# Fitting a nanobody to a helix and a loop

How does a binder grip a surface that is partly charged, partly greasy and partly bare backbone? That is the problem posed by our target, an Arm DNA-binding domain-containing protein from Pseudomonas. The site combines a helix of mixed polar and apolar residues with neighboring loops, where both side chains and main chain are available as partners. All the structures and binding outcomes here are computed, and none has been measured.

Target sequence: MPKLTAKLIENLKDYGKYDDGDGLRLVIRKSGKAWVLRYQLAGKRKEIGLGPYPHYGLKEARSRADTHRALIREGIDPLTESPLVF

Starting nanobody: QVQLVESGGGSVQAGGSLRLSCAASGSSIGTYALAWFRQAPGKGREGVAVILLRPYYADAVKGRFTISQDNAKNTLYLQMNSLKPEDTAMYYCAAEPLSSVRSNRIKESDFDYWGQGTQVTVSS

This is the structural model for those sequences.
């Protein structure tokens, strides 16, 4: 699927799931628009919410997805693991 | 490059509440990891709360403090409830681009961008 653009997203009205690539989706429901990242860890498919649109725009959602993917490559599951705060 | 300015500090009696704000400029905070640190007199600076992909808290503040961000206002917040004298410190907001994060272990040296701090004083 072609990647999303900020202009396309502004005009999306139909309920559904719209892929940006590599597991990142904009999901449109009656309640609003939200970003979701689908990923795989240890052979299991998982999904995490990355926040609402437009609070997080396309650039922000991509940045959050990239960080999540980087952590997954290191074997860290952000859903279940807490960072150490000093 | 992001610039950060804290506000909302002050003096309050134990059991009271304060809300700290950190106004950001120069970049959208939505592409940053965002944190609050604090430094009590004569002590090192310690982490209080961080938003990486979701909020995390130091054990000493869990259940009392809430970190949040408003990307439309480009502002980070720390709601501090049930304040104790041991919460007395200079509070700093800090930011690090999400693209630089390689671990969910978060420490002071990971953050390149800092505010000047705001003083919180909690009296008995």
């Amino acid at each position: 699927m072609p990647k999303l653009t900020a202009k396309l997203i502004e005009n999306l009205k139909d309920y559904g799931k719209y892929d940006d690539g590599d597991g990142l989706r904009l999901v449109i429901r009656k309640s609003g628009k939200a970003w979701v990242l689908r990923y795989q860890l240890a052979g299991k498919r998982k999904e995490i919410g990355l926040g609402p649109y437009p609070h997080y725009g396309l650039k922000e959602a991509r940045s959050r997805a990239d960080t999540h993917r980087a952590l997954i490559r290191e074997g860290i599951d952000p859903l279940t693991e807490s960072p150490l705060v000093f | 490059q992001v610039q950060l300015v804290e506000s909302g500090g002050g003096s309050v009696q134990a059991g009271g509440s304060l809300r700290l704000s950190c106004a950001a400029s120069g970049s959208s905070i939505g592409t940053y990891a965002l944190a609050w640190f604090r430094q009590a007199p004569g002590k090192g600076r310690e982490g209080v709360a961080v938003i990486l992909l979701r909020p995390y808290y130091a054990d000493a503040v869990k259940g009392r403090f809430t970190i949040s961000q408003d990307n439309a206002k480009n502002t980070l917040y720390l709601q501090m409830n049930s304040l104790k004298p041991e919460d007395t410190a200079m509070y700093y907001c800090a930011a690090e681009p999400l693209s630089s994060v390689r671990s969910n272990r978060i420490k002071e040296s990971d953050f390149d961008y800092w505010g000047q701090g705001t003083q919180v004083t909690v009296s008995s």

Residues are numbered sequentially along each chain, without an antibody numbering scheme. Every mutation is in the binder, and each round builds on the best design so far, called the reference.

## Round 1

Problem: In the binder's CDR3, R102 grazes the target's A70, L71 and E74, R105 rests on its L84, and K107 has no regular partner. What follows from R102Y, R105I and K107N together?

Solution: The variant is predicted to bind far worse and is dropped. No reliable pose emerges. Losing three positive charges may matter, but we cannot separate the mutations.

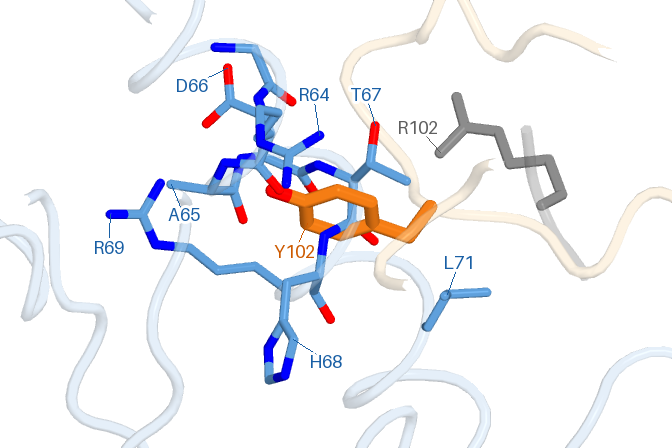
R102Y, overlaid on the reference's pose near the target's T67, H68 and L71, with the old side chain gray, the new one orange and target residues blue. In every panel, a dashed line is a polar contact in that particular model; the text goes by what most predictions agree on, which may be fewer bonds.

## Round 2

Problem: The binder's N104, in CDR3, lies against the target's apolar I76 and P83. How does an aromatic ring fare there, with N104F?

Solution: This mutation is predicted to weaken binding, so N104 stays. The variant's placement is uncertain, leaving no contacts to explain the result. Apolar neighbors evidently do not guarantee that a ring will fit.

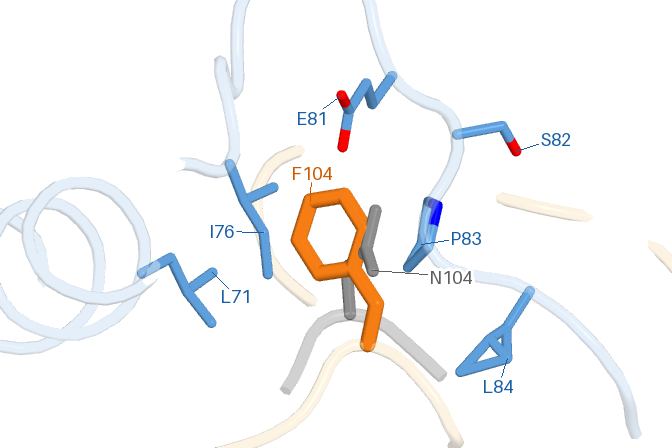
N104F among the target's L71, I76, P83 and L84.

## Round 3

Problem: In CDR1, the binder's G30 brushes the target's Y56, E60 and R64, while T31 meets its K59, E60 and S63. L98, in CDR3, lies along the target's S63, R64 and T67, with a backbone hydrogen bond to T67. What do G30S, T31S and L98Y do?

Solution: The trio is predicted to destabilize the complex and is set aside. Tyrosine might crowd the helix, but with three changes and no trustworthy pose, that remains a guess.

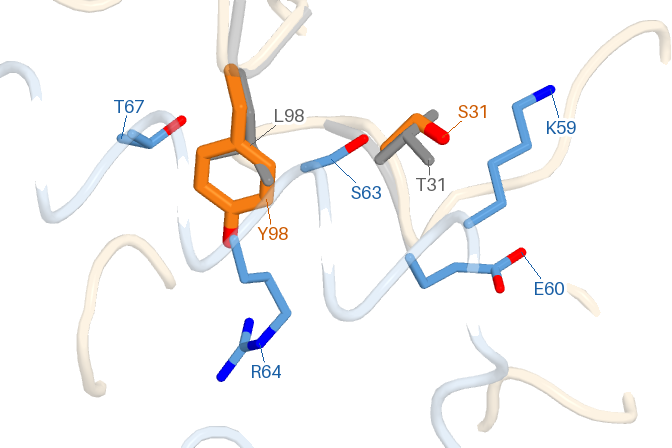
L98Y and T31S, overlaid on the reference's pose beside the target's E60, S63, R64 and T67.

## Round 4

Problem: The binder's L53, in CDR2, touches the target's R64, H68 and P78, and makes a backbone hydrogen bond to R64. What happens with the shorter side chain of L53V?

Solution: The valine variant is predicted to bind more weakly, and leucine remains. The model cannot place it with confidence. Plausibly valine, branching close to the backbone, lacks the reach to cover this patch.

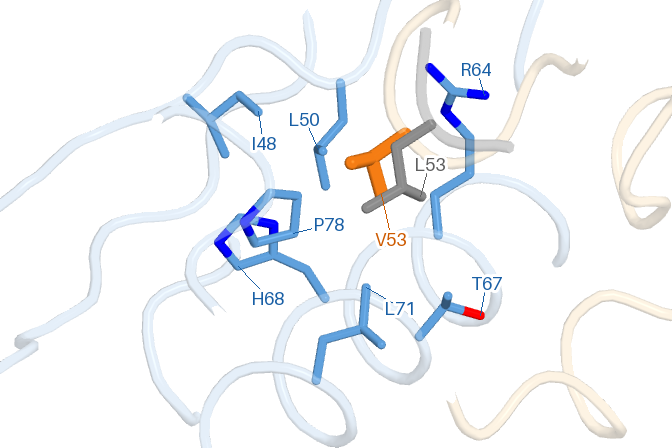
L53V facing the target's R64, H68 and P78.

## Round 5

Problem: Return to the binder's N104, beside the target's I76 and P83. What should we expect of N104M?

Solution: Methionine is predicted to strengthen binding, and this design becomes the reference. M104 contacts the target's I76 and L84 and forms a main-chain hydrogen bond with its V85, while the binder's Y56 leaves the target's S82. A flexible apolar chain probably adapts to this spot more readily than the rigid ring of round 2.

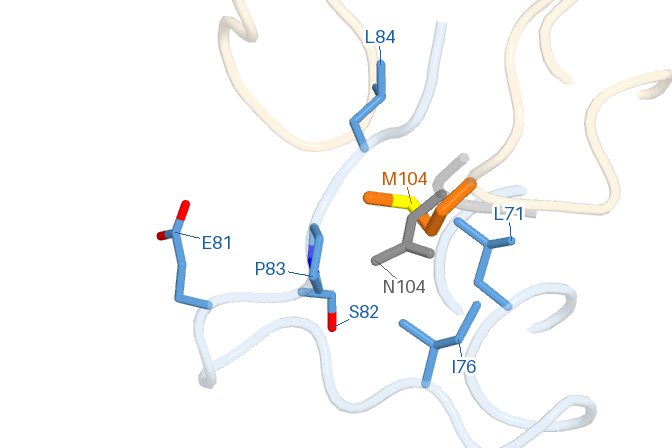
N104M with the target's I76, P83 and L84.

## Round 6

Problem: The binder's Y56, in CDR2, now leans on the target's L84, and M104 touches its I76 and L84. What is the effect of Y56W with M104F?

Solution: The pair is predicted to bind worse and is discarded. No dependable pose is found. The result echoes round 2, although either mutation could be responsible.

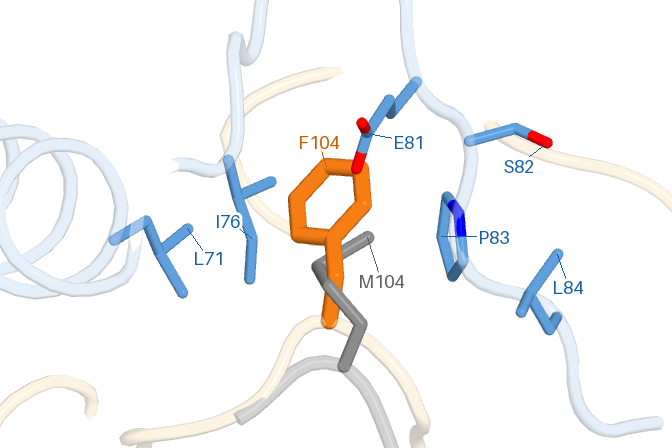
M104F near the target's I76, P83 and L84.

## Round 7

Problem: In the reference, the binder's L53 sits against the target's H68, L71 and P78. What does L53F do?

Solution: It is predicted to weaken binding, so the reference stands. F53 keeps those partners and adds the target's R64 and T67, with a backbone hydrogen bond to R64. Elsewhere, contacts shift: the binder's Y56 moves to the target's S82 and P83, and both it and the binder's V50 lose the target's L84. The local gain may be paid for along the target's loop.

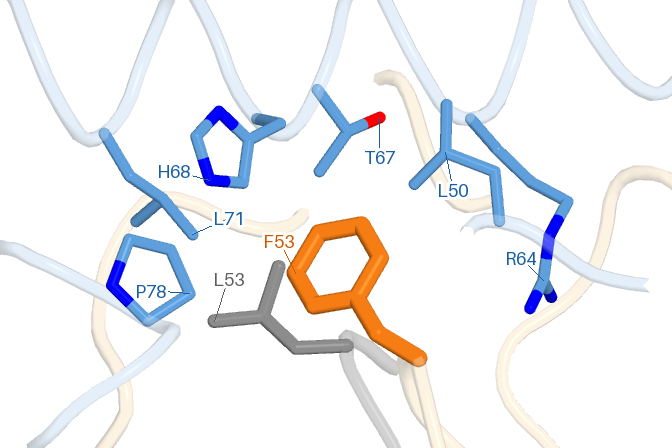
L53F beside the target's R64, T67, H68, L71 and P78.

## Round 8

Problem: The binder's L53 touches the target's H68, L71 and P78, its Y56 touches L84, and its M104 touches I76 and L84. How do L53F, Y56W and M104F behave in combination?

Solution: This variant is predicted to bind far more weakly and is not kept. Its pose is unresolved. Three enlarged side chains may be more than this version of the interface can accommodate.

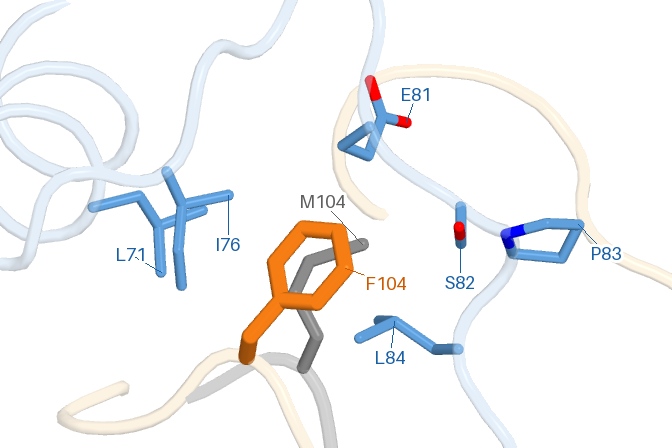
M104F amid the target's L71, I76, P83 and L84.

## Round 9

Problem: The binder's Y56 rests its ring on the target's L84. What happens when Y56M puts a flexible chain there?

Solution: The mutation is predicted to destabilize the complex, and tyrosine stays. M56 meets the target's P83 instead, and the binder's I106 also loses its packing against L84. New contacts elsewhere, including the binder's M104 with the target's L71, apparently do not compensate. A broad ring may support this loop better than a narrow chain.

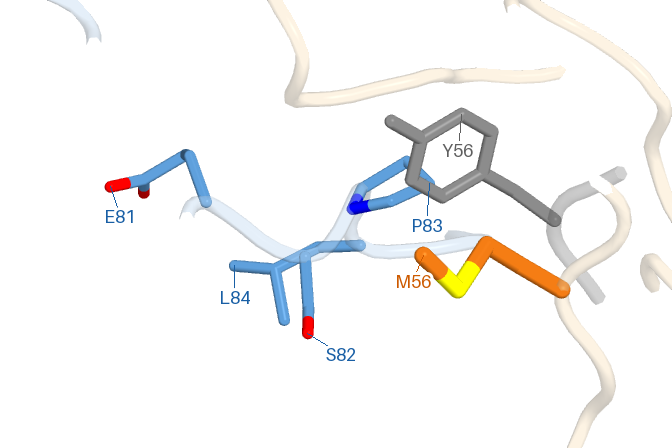
Y56M alongside the target's S82, P83 and L84.

## Round 10

Problem: The binder's P55 has no lasting contact with the target, while its neighbor Y56 touches the target's L84. What comes of P55T with Y56W?

Solution: The pair is predicted to bind more tightly and becomes the reference. W56 spans the target's P83, L84 and V85, while T55 only skims P83. The binder's L52 gains the target's P83, and its V50 trades L84 and F86 for V85. The wide indole plausibly suits this apolar stretch, and removing proline may help it settle, but neither mutation is tested alone.

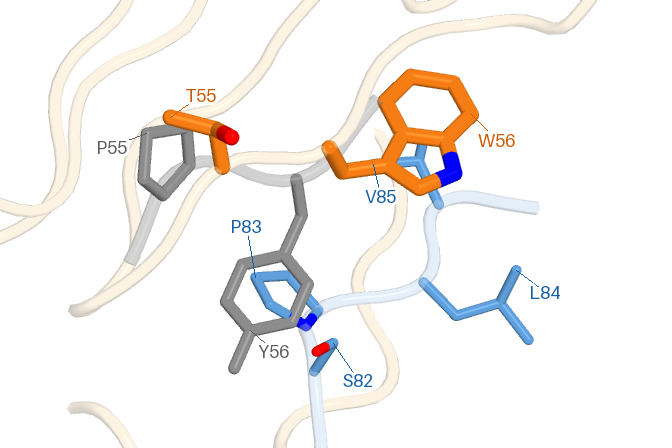
Y56W and P55T by the target's P83, L84 and V85.

## Round 11

Problem: The binder's L53 now contacts the target's T67 and H68. What does L53F do in this setting?

Solution: This time it is predicted to bind far better, and we carry it forward. F53 keeps both partners and adds the target's R64, with no contacts lost elsewhere. A flat ring suits histidine and the long arginine side chain. Only P55T and Y56W distinguish this variant from that of round 7, so they presumably let the ring fit without disturbing the target's loop.

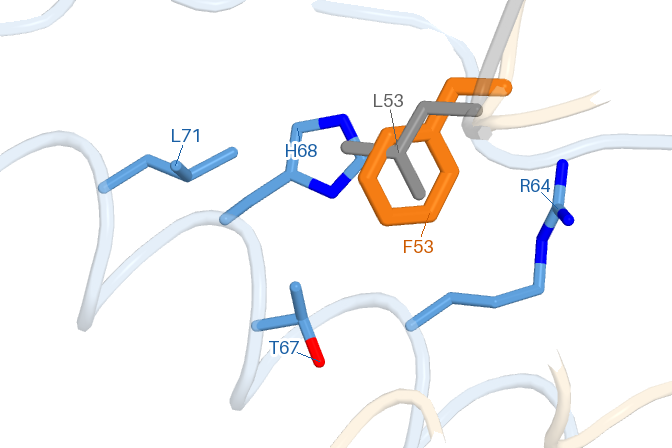
L53F against the target's R64, T67 and H68.

## Round 12

Problem: The binder's W56 covers the target's P83 to V85, and L98 meets its R64 and T67. The binder's I106, in CDR3, touches the target's V85 and pairs backbones with L84 and F86. What about W56V, L98Y and I106L?

Solution: Together they are predicted to destabilize the complex greatly, and all are dropped. No convincing pose remains. Losing the indole's surface is one possible cause, but all three positions hold interface contacts.

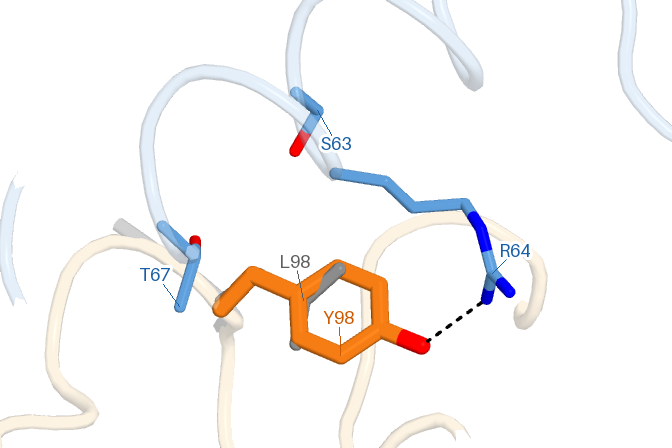
L98Y next to the target's S63, R64 and T67.

## Round 13

Problem: The binder's R102 lies against the target's A70. How much does R102S change?

Solution: A great deal: serine is predicted to bind far worse, so arginine stays. S102 loses A70 and only grazes the target's L71, E74 and I76. Arginine's length may matter, or its charge near E74, although no salt bridge is seen. The contacts do not fully explain so large an effect.

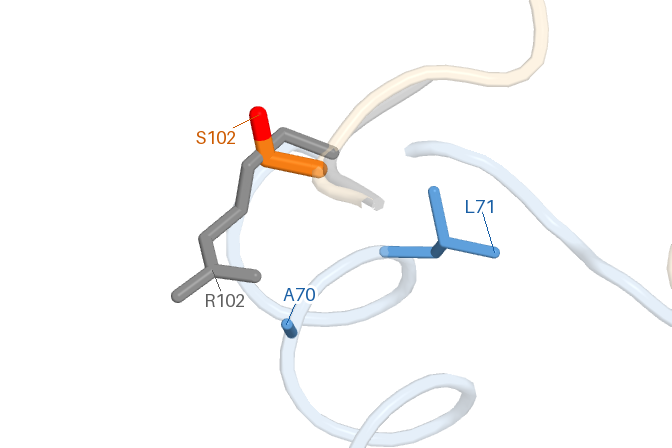
R102S near the target's A70 and L71.

## Round 14

Problem: The binder's M104 now runs along the target's E81, S82 and P83, with a main-chain hydrogen bond to L84. E108, also in CDR3, has no consistent partner. What do M104F and E108L bring?

Solution: They are predicted to weaken binding sharply and are rejected. F104 reaches the target's L71, I76 and P78 but gives up methionine's contacts, including the hydrogen bond. L108 scarcely meets the target's F86. The binder's L52, R54 and R105 each lose a loop contact, suggesting a looser hold on the loop, though either mutation could cause it.

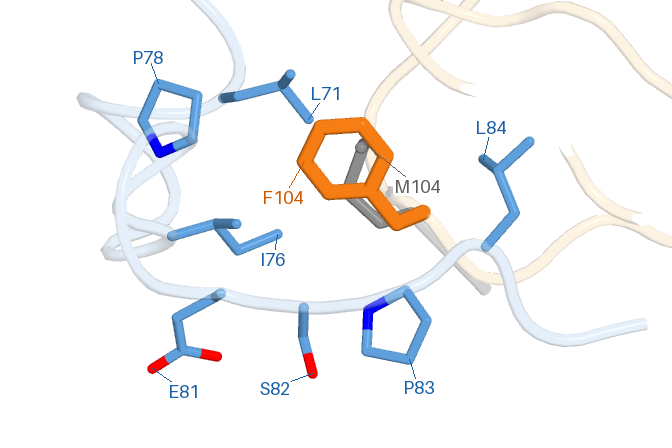
M104F with the target's L71, I76, P78 and P83.

## Round 15

Problem: The binder's M104 still lines the target's E81 to P83 and bonds to L84. Its R105 touches the target's F86, and E96, in CDR3, makes no sustained contact. What happens with E96R, M104F and R105V?

Solution: This combination is predicted to stabilize the complex, giving a new reference. F104 reaches the target's L71, I76 and P78 while keeping all of methionine's contacts. V105 retains F86, the binder's I106 gains P83, and R96 finds no regular partner. The ring seems useful when it bridges helix and loop, perhaps helped by its new neighbors, but no single mutation can take the credit.

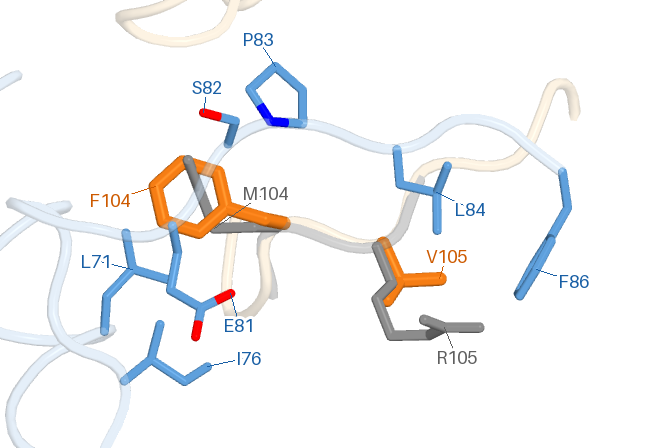
M104F and R105V with the target's L71, I76, P83, L84 and F86.

## Round 16

Problem: The binder's F53 covers the target's R64, T67 and H68, and R54 hydrogen-bonds to the backbone of its P78, L79 and E81. The binder's L98 contacts the target's R64 and T67. How do F53L, R54Y and L98R fare?

Solution: The variant is predicted to bind much more weakly, and the reference is unchanged. With no credible pose, we can only infer causes. Leucine undoes round 11, tyrosine cannot match arginine's several hydrogen-bond donors, and R98 would bring positive charge near the target's R64.

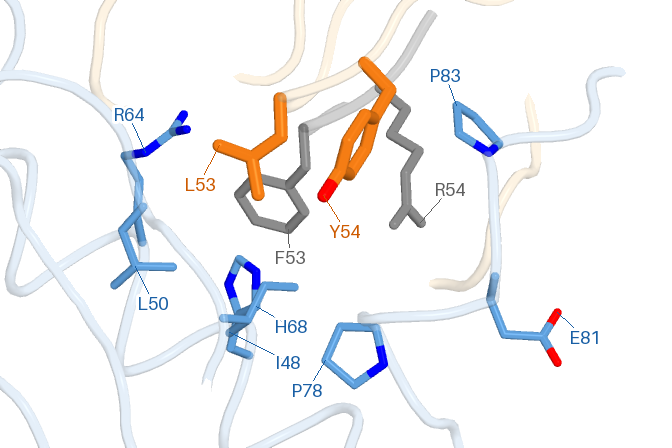
R54Y and F53L, overlaid on the reference's pose near the target's R64, H68, P78 and E81.

## Round 17

Problem: The binder's W56 lies across the target's P83, L84 and V85. What does a long, charged side chain do there, with W56K?

Solution: Lysine is predicted to bind worse, so tryptophan is retained. K56 touches the target's L84 and hydrogen-bonds to its backbone, but leaves P83 and V85, as do the binder's L52 and V50, respectively. Broad apolar coverage appears to be worth more than the new bond and the contacts gained nearby.

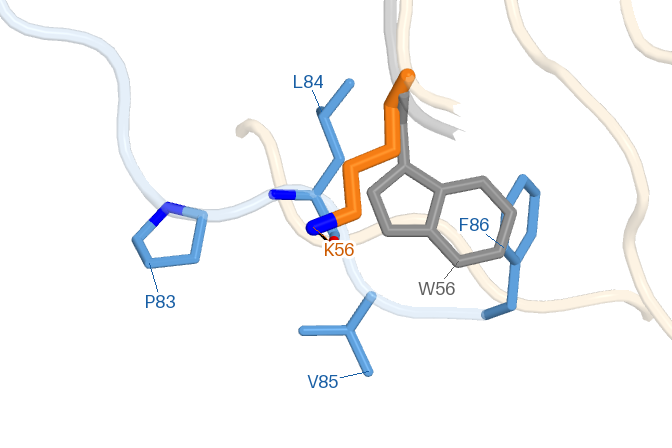
W56K beside the target's P83, L84 and V85.

## Round 18

Problem: The binder's F53 sits on the target's R64, T67 and H68. What if F53G removes the side chain?

Solution: Glycine is predicted to weaken binding greatly and is not adopted. The model settles on no clear pose. Lost packing against the helix is the likely cause, perhaps compounded by a floppier CDR2.

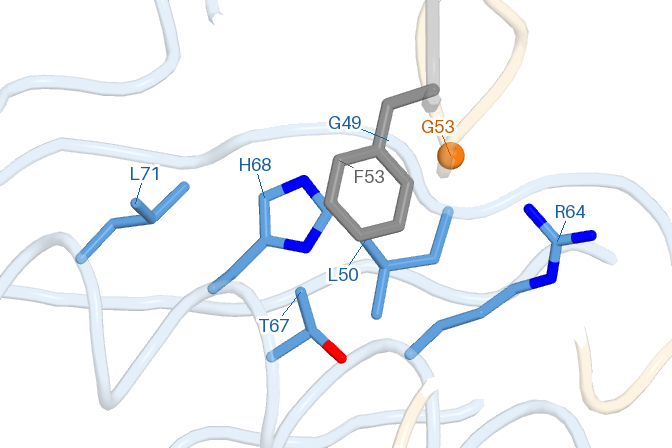
F53G opposite the target's R64, T67 and H68.

## What this target wants

The best design comes from round 15 and carries L53F, P55T, Y56W, E96R, N104F and R105V. It has a confidently modelled interface and is predicted to bind far better than the starting nanobody.

Final sequence: QVQLVESGGGSVQAGGSLRLSCAASGSSIGTYALAWFRQAPGKGREGVAVILFRTWYADAVKGRFTISQDNAKNTLYLQMNSLKPEDTAMYYCAARPLSSVRSFVIKESDFDYWGQGTQVTVSS

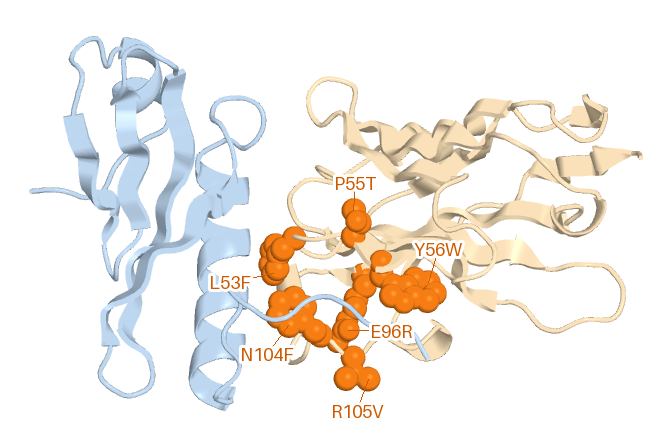
The final complex, with the target pale blue, the binder pale orange and the side chains that differ from the start as orange spheres.

The predictions favor three aromatic side chains on the binder: F53 against the target's R64, T67 and H68, W56 across its P83 to V85, and F104 between its L71 and the loop from I76 to P83. Each depends on context. F53 helps only once T55 and W56 are present, W56 first helps alongside T55, and F104 helps only in the company of R96 and V105. Otherwise, methionine is the safer choice at binder position 104.

Around these rings, the modelled interface relies on the target's backbone, which bonds to the binder's R54 at P78, L79 and E81, and to the main chain of the binder's F104 and I106 at L84 and F86. The binder's L98 and R102 lie along the helix, with S28 bonding to the target's E60 and N71 to its H55.

The predictions argue against small side chains at binder position 53, methionine or lysine at 56, and serine in place of R102. They also disfavor added bulk that comes at the cost of the hold on the target's loop.